Minibinder substitutions against uracil-DNA glycosylase

The target was a uracil-DNA glycosylase from Pseudomonadota, or possibly one domain of it. The site combined short stretches of strand with loops containing tryptophan, prolines and several charged residues.

Target sequence: MNDGRGRDPDCRRCRHLQITWQPERPYGCRAFGFRSKRLPALEVRLASGTPCLRFVARVREGASGEGGGKT

Starting binder, a helical design of 94 residues: SNNAFNILKKYFKKMKKMKNKFFKEVDKNSPEAARKLFEEMRRQFEKQREKFIDKLEEDDDDEDDDEDREQAIDAFDLAMDQVIDEMEEAIEAQ

A model of the two together, with the target as the first chain:
């Protein structure tokens, strides 16, 4: 397998992703408590050698969840 | 590059102001009115994104790194998506 890019969790959809509002390190991860220039999943892979295991999907994607019955 | 970061900083400030304005108003409104305010804010975010992209391209005459521009766009989009998600959660919590 390549670099596993298609298998890494997508931090864009993760509840732990926070925006730091700092343009040089705009991303933060609440699960690991660090700030980064690129998506935190890349930093976790570089630091641990494995994909992020703390991913928790945001359930509120409007496009996907447009079925809308659940409140 | 410095140009992409400076532009992103300005638009992060604008987004935070829009977020704060929404959350000051959301509890003063019925769920239907809050949803209409949310849709208006989405249109404003889309307009701000267009201006942000135009600004990045305007300052590109100095051969800035394309990767820095792409990183700035990604950060803008993720910040915008997070704010929109928080607004939807607030409406649904009413």
């Amino acid at each position: 397998m390549n670099d596993g890019r298609g298998r890494d969790p997508d931090c864009r959809r993760c509840r732990h992703l926070q925006i730091t509002w700092q343009p040089e390190r705009p991303y933060g991860c609440r699960a690991f408590g660090f700030r980064s220039k690129r998506l935190p999943a890349l930093e976790v892979r570089l630091a641990s050698g494995t994909p992020c295991l703390r991913f928790v999907a945001r359930v509120r994607e409007g496009a996907s969840g447009e079925g809308g019955g659940k409140t | 590059s410095n140009n992409a970061f400076n532009i992103l900083k300005k638009y992060f400030k604008k987004m935070k102001k829009m977020k704060n304005k929404f959350f000051k108003e959301v509890d003063k409104n019925s769920p239907e009115a809050a949803r209409k305010l949310f849709e208006e804010m989405r249109r404003q975010f889309e307009k701000q994104r267009e201006k942000f992209i135009d600004k990045l391209e305007e300052d590109d005459d100095d051969e800035d790194d394309d990767e820095d521009r792409e990183q700035a766009i990604d950060a803008f989009d993720l910040a915008m998506d997070q704010v929109i998600d928080e607004m939807e959660e607030a409406i649904e919590a009413q």

All structures and effects described here were computed, and none was measured. Each candidate was built on and compared with the parent, the best design up to that point. The first parent was the starting binder, which could not be placed on the target with confidence.

When D85E was put into the binder's third helix, predicted affinity held about level. The substitution lengthened an acidic side chain by one carbon. Neither version had a reliable pose, so there were no contacts to compare, and the parent was kept.

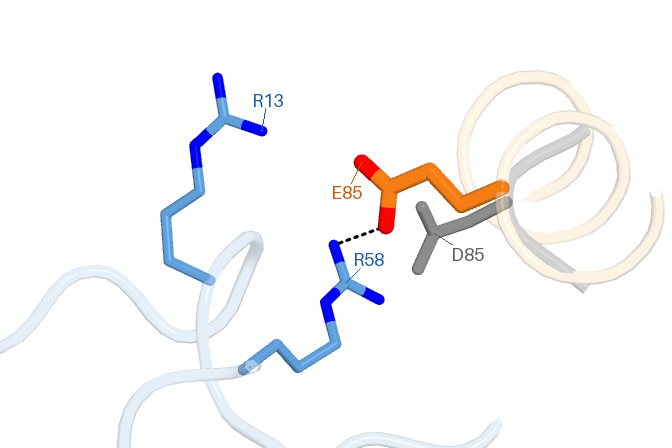
D85E near target R13 and R58, with the old binder laid onto the new pose, the old side chain gray, the new one orange and target residues blue. Each close-up shows one of several predicted models, with close polar atoms joined by dashes; the description keeps to bonds found in a majority of the models.

The candidate combining M15Y in the first helix with Q82S and E89Q in the third was predicted to fall below the parent. Its placement also remained uncertain, and the decline could not be assigned to any one substitution.

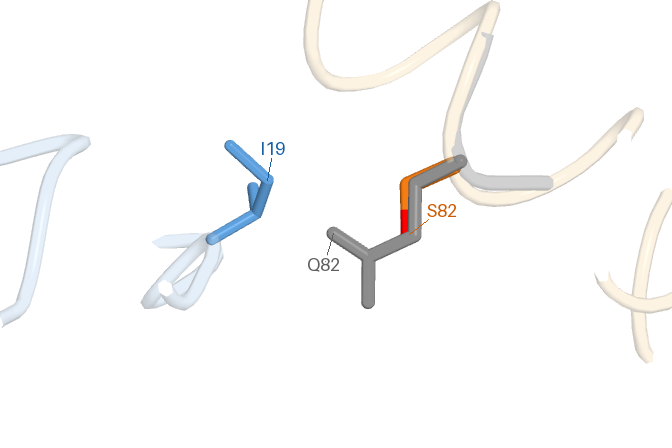
Q82S near target I19, with the old binder laid onto the new pose.

The Q82F variant showed better predicted binding and became the parent. The binder now had a well-defined pose, with F82 resting against target strand residues L17 and I19. An aromatic ring probably covered these two aliphatic side chains in a way that polar glutamine could not.

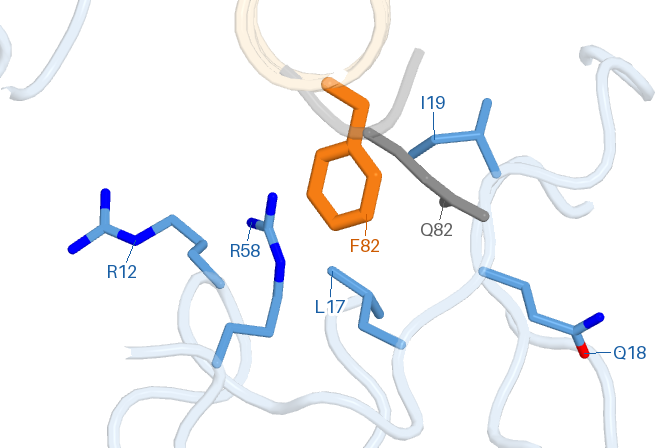
Q82F with target R12, L17, Q18, I19 and R58.

Within the binder's third helix, Q71L did not appreciably alter predicted affinity and was not kept. Leucine lay against target K37 just as glutamine had. A hydrogen bond from the backbone of binder A75 to target Y27 disappeared, apparently at little cost.

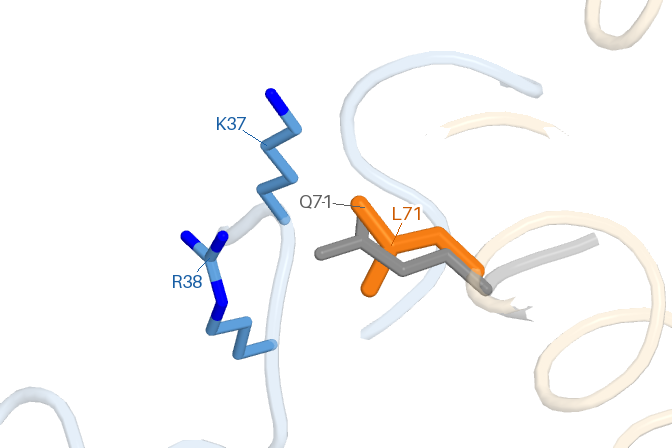
Q71L with target K37 and R38.

According to the prediction, A75V made the binder worse at holding the target. Alanine had touched target P26 and made the backbone hydrogen bond to Y27, whereas valine touched both without that bond. Binder F12 lost contact with target P26, and binder L78 with Y27. New contacts, including a salt bridge from binder D74 to target R12, did not compensate. The branched side chain may have nudged its neighbours out of a close fit.

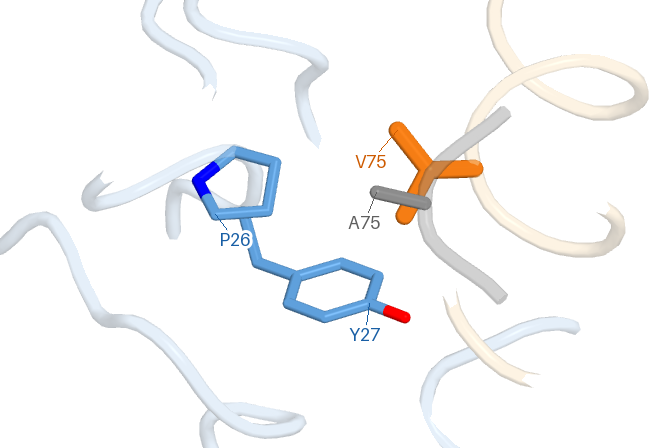
A75V with target P26 and Y27.

With K16A in the first helix, binding was expected to decrease relative to the parent. Lysine had lain against target W21, which alanine only grazed, although binder F12 gained a contact with target Q22. The long hydrocarbon stem of lysine had probably provided useful cover for the tryptophan ring.

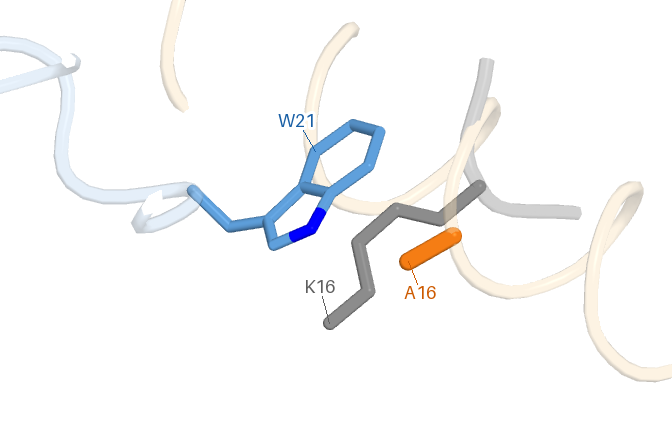
K16A with target W21.

When F38K, E50D and A75V were put in together, predicted affinity fell. Binder positions 38 and 50, in the second helix, had no lasting target contact before or after. V75 again touched target P26 and Y27 without the backbone hydrogen bond, and binder Q71 gained a hydrogen bond to the backbone of target K37. Valine's earlier result made it a plausible cause, though the other substitutions may have contributed.

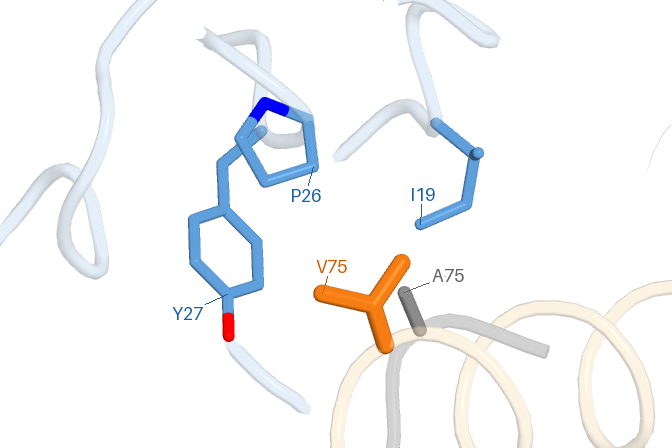
A75V with target I19, P26 and Y27.

The candidate carrying F12M, D74E and E88R was placed below the parent by the prediction, and its pose became uncertain. Binder F12 had nestled against target W21, P23 and P26, while D74 only brushed target Y27 and E88 had no regular partner. Losing the ring seemed the likeliest cause, but this candidate did not isolate it.

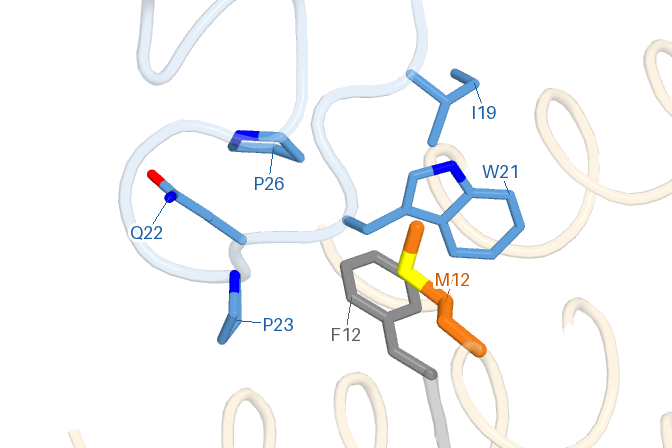
F12M with target I19, W21, Q22, P23 and P26.

The L78E variant showed essentially unchanged predicted binding, so the parent stayed. In the third helix, leucine had contacted target R12, I19 and Y27. Glutamate gave up I19, kept the other two and formed a salt bridge with R12. Elsewhere, binder F12 reached target Q22 and binder E92 paired with target R60. The charge pairing may have offset the lost hydrophobic contact.

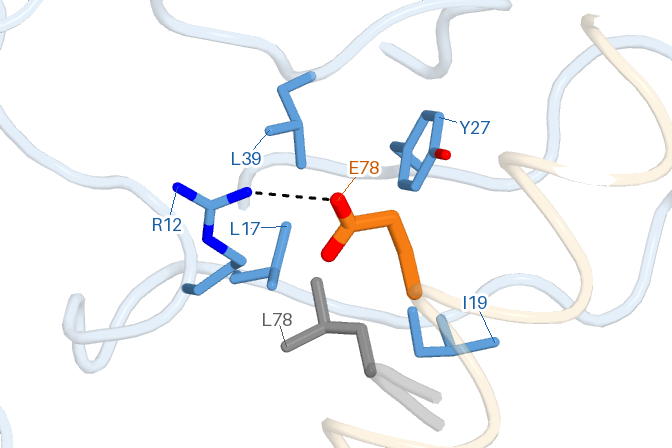
L78E with target R12, L17, I19, Y27 and L39.

Within the binder's first helix, F12I sharply decreased predicted affinity and left no dependable pose. Isoleucine is hydrophobic too, but lacks the broad, flat face that phenylalanine had offered to target W21, P23 and P26. Together with the methionine candidate, this suggested that the aromatic shape mattered, since such rings fit well against proline and tryptophan.

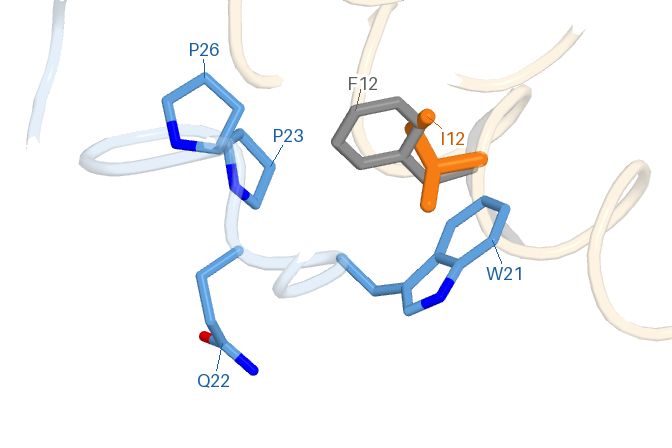
F12I with target W21, Q22, P23 and P26, the variant laid onto the earlier design's pose.

According to the prediction, A75F made the binder far worse at holding the target. Alanine had sat close to target P26 and Y27, and with phenylalanine the binder could no longer be placed reliably. A larger setback than with valine was consistent with a space that had room for little more than a methyl group.

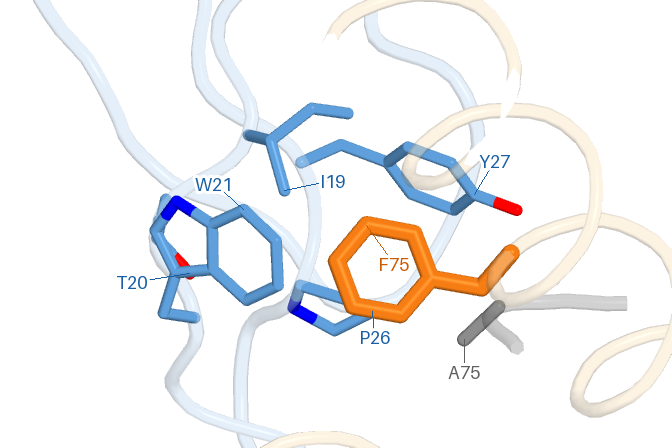
A75F with target I19, T20, W21, P26 and Y27.

With A79W, binding was expected to drop far below that of the parent. Binder A79, one helical turn beyond A75, had rested against target W21, and the variant had no trustworthy pose. The bulky ring probably kept the third helix from approaching the target closely.

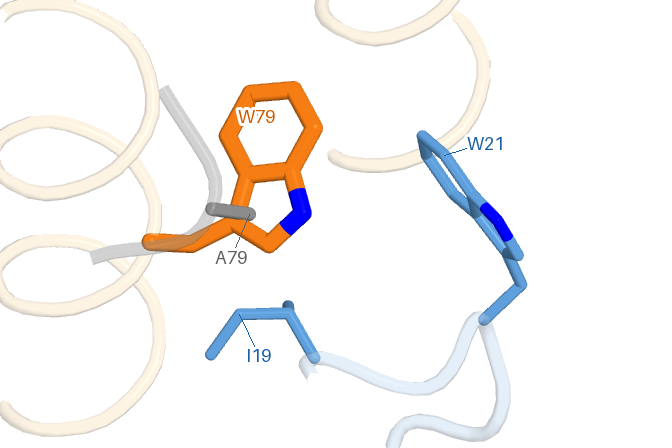
A79W with target I19 and W21.

When F5E was put into the first helix, predicted affinity rose, and this candidate became the parent. Glutamate retained phenylalanine's contacts with target P23 and E24 and added a salt bridge to target K37. That pairing apparently outweighed the cost of bringing a negative charge close to E24.

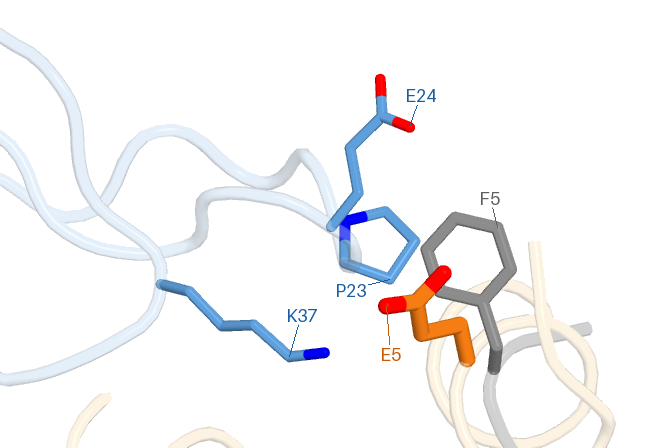
F5E with target P23, E24 and K37.

The prediction placed D68Y, in the third helix, below the parent. Aspartate and tyrosine each made only glancing contact with target K37, so the contacts did not explain the decline. Removing a negative charge near that lysine was one possible reason.

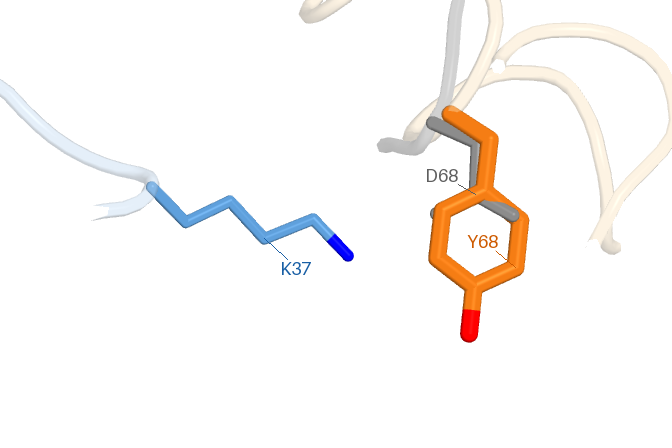
D68Y with target K37.

The variant with K16L, L78V and E89D showed better predicted binding, and all three substitutions were carried forward. Binder L16 kept the contact with target W21, now through a wholly nonpolar side chain. V78 still met target R12 and Y27 but no longer reached L17 or I19. D89 lost glutamate's faint contact with target R60, and binder F82 lost its contact with target R58. Leucine may have suited the tryptophan better than lysine did, but no substitution could be credited individually.

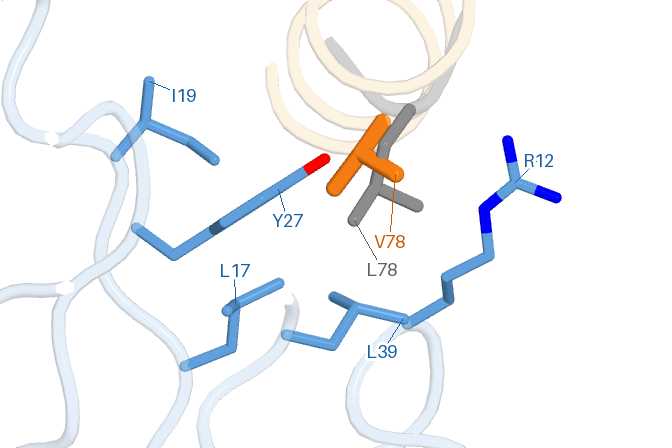
L78V with target R12, L17, I19, Y27 and L39.

Within the binder's third helix, E88N left predicted affinity about the same and was not adopted. Neither side chain engaged the target consistently, which probably explained why removing the charge mattered so little.

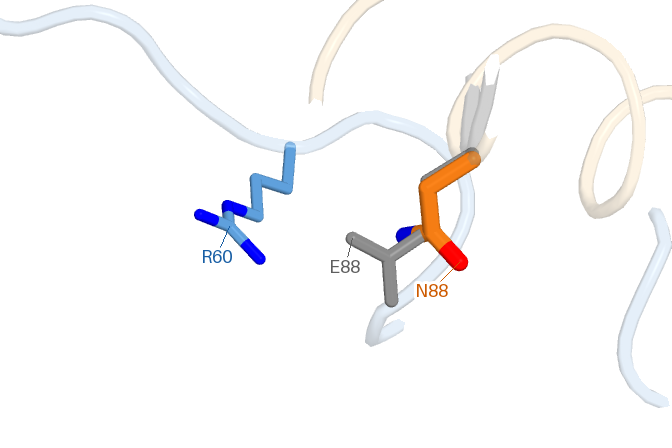
E88N near target R60, with the old binder laid onto the new pose.

According to the prediction, K9A made the binder no better or worse at holding the target, and the parent was retained. Alanine still touched target P23, suggesting that the outer part of the lysine added little there. A new salt bridge between binder E67 and target R38 brought no evident net benefit.

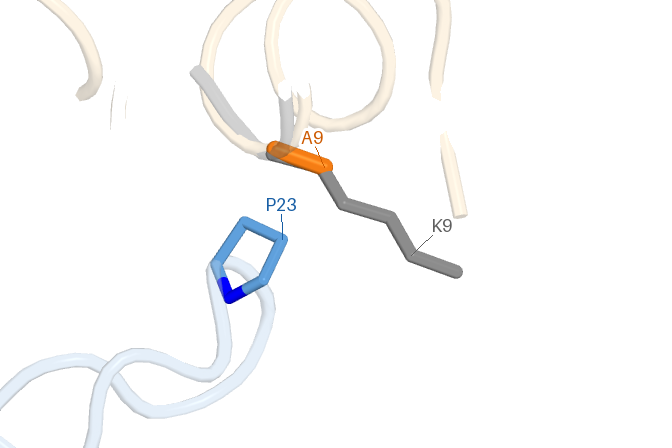
K9A with target P23.

The best design overall carried F5E, K16L, L78V, Q82F and E89D. It had a confidently modelled interface and was predicted to bind far better than the starting binder.

Final sequence: SNNAENILKKYFKKMLKMKNKFFKEVDKNSPEAARKLFEEMRRQFEKQREKFIDKLEEDDDDEDDDEDREQAIDAFDVAMDFVIDEMEDAIEAQ

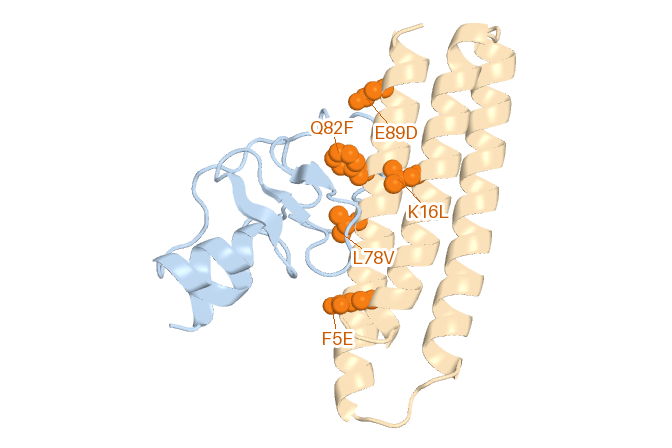
The whole final complex, with the target pale blue, the binder pale orange and side chains that differ from the start as orange spheres.

The predictions favored a binder whose first and third helices enclosed the target's W21 to P26 loop and covered the neighbouring strands. Two phenylalanines stood out: binder F12 against target W21, P23 and P26, and binder F82 against target L17 and I19. Target W21 was further surrounded by binder M15, L16, A79 and V83, and position 16 did best with a side chain long enough to reach it. Binder L8 and K9 lay against target P23. Positions 75 and 79 favored alanine, probably because it let the third helix sit close.

Around this core, the predictions favored an acid at binder position 5 to pair with target K37 and retention of the nearby D68. Binder D85 formed a salt bridge with target R58 in the final model. Binder positions 9, 71, 78 and 88 tolerated other side chains, and extra salt bridges did not always improve predicted binding. The changes to avoid were replacing the ring at binder position 12 with an aliphatic side chain, trimming position 16 to alanine, and adding bulk at 75 or 79.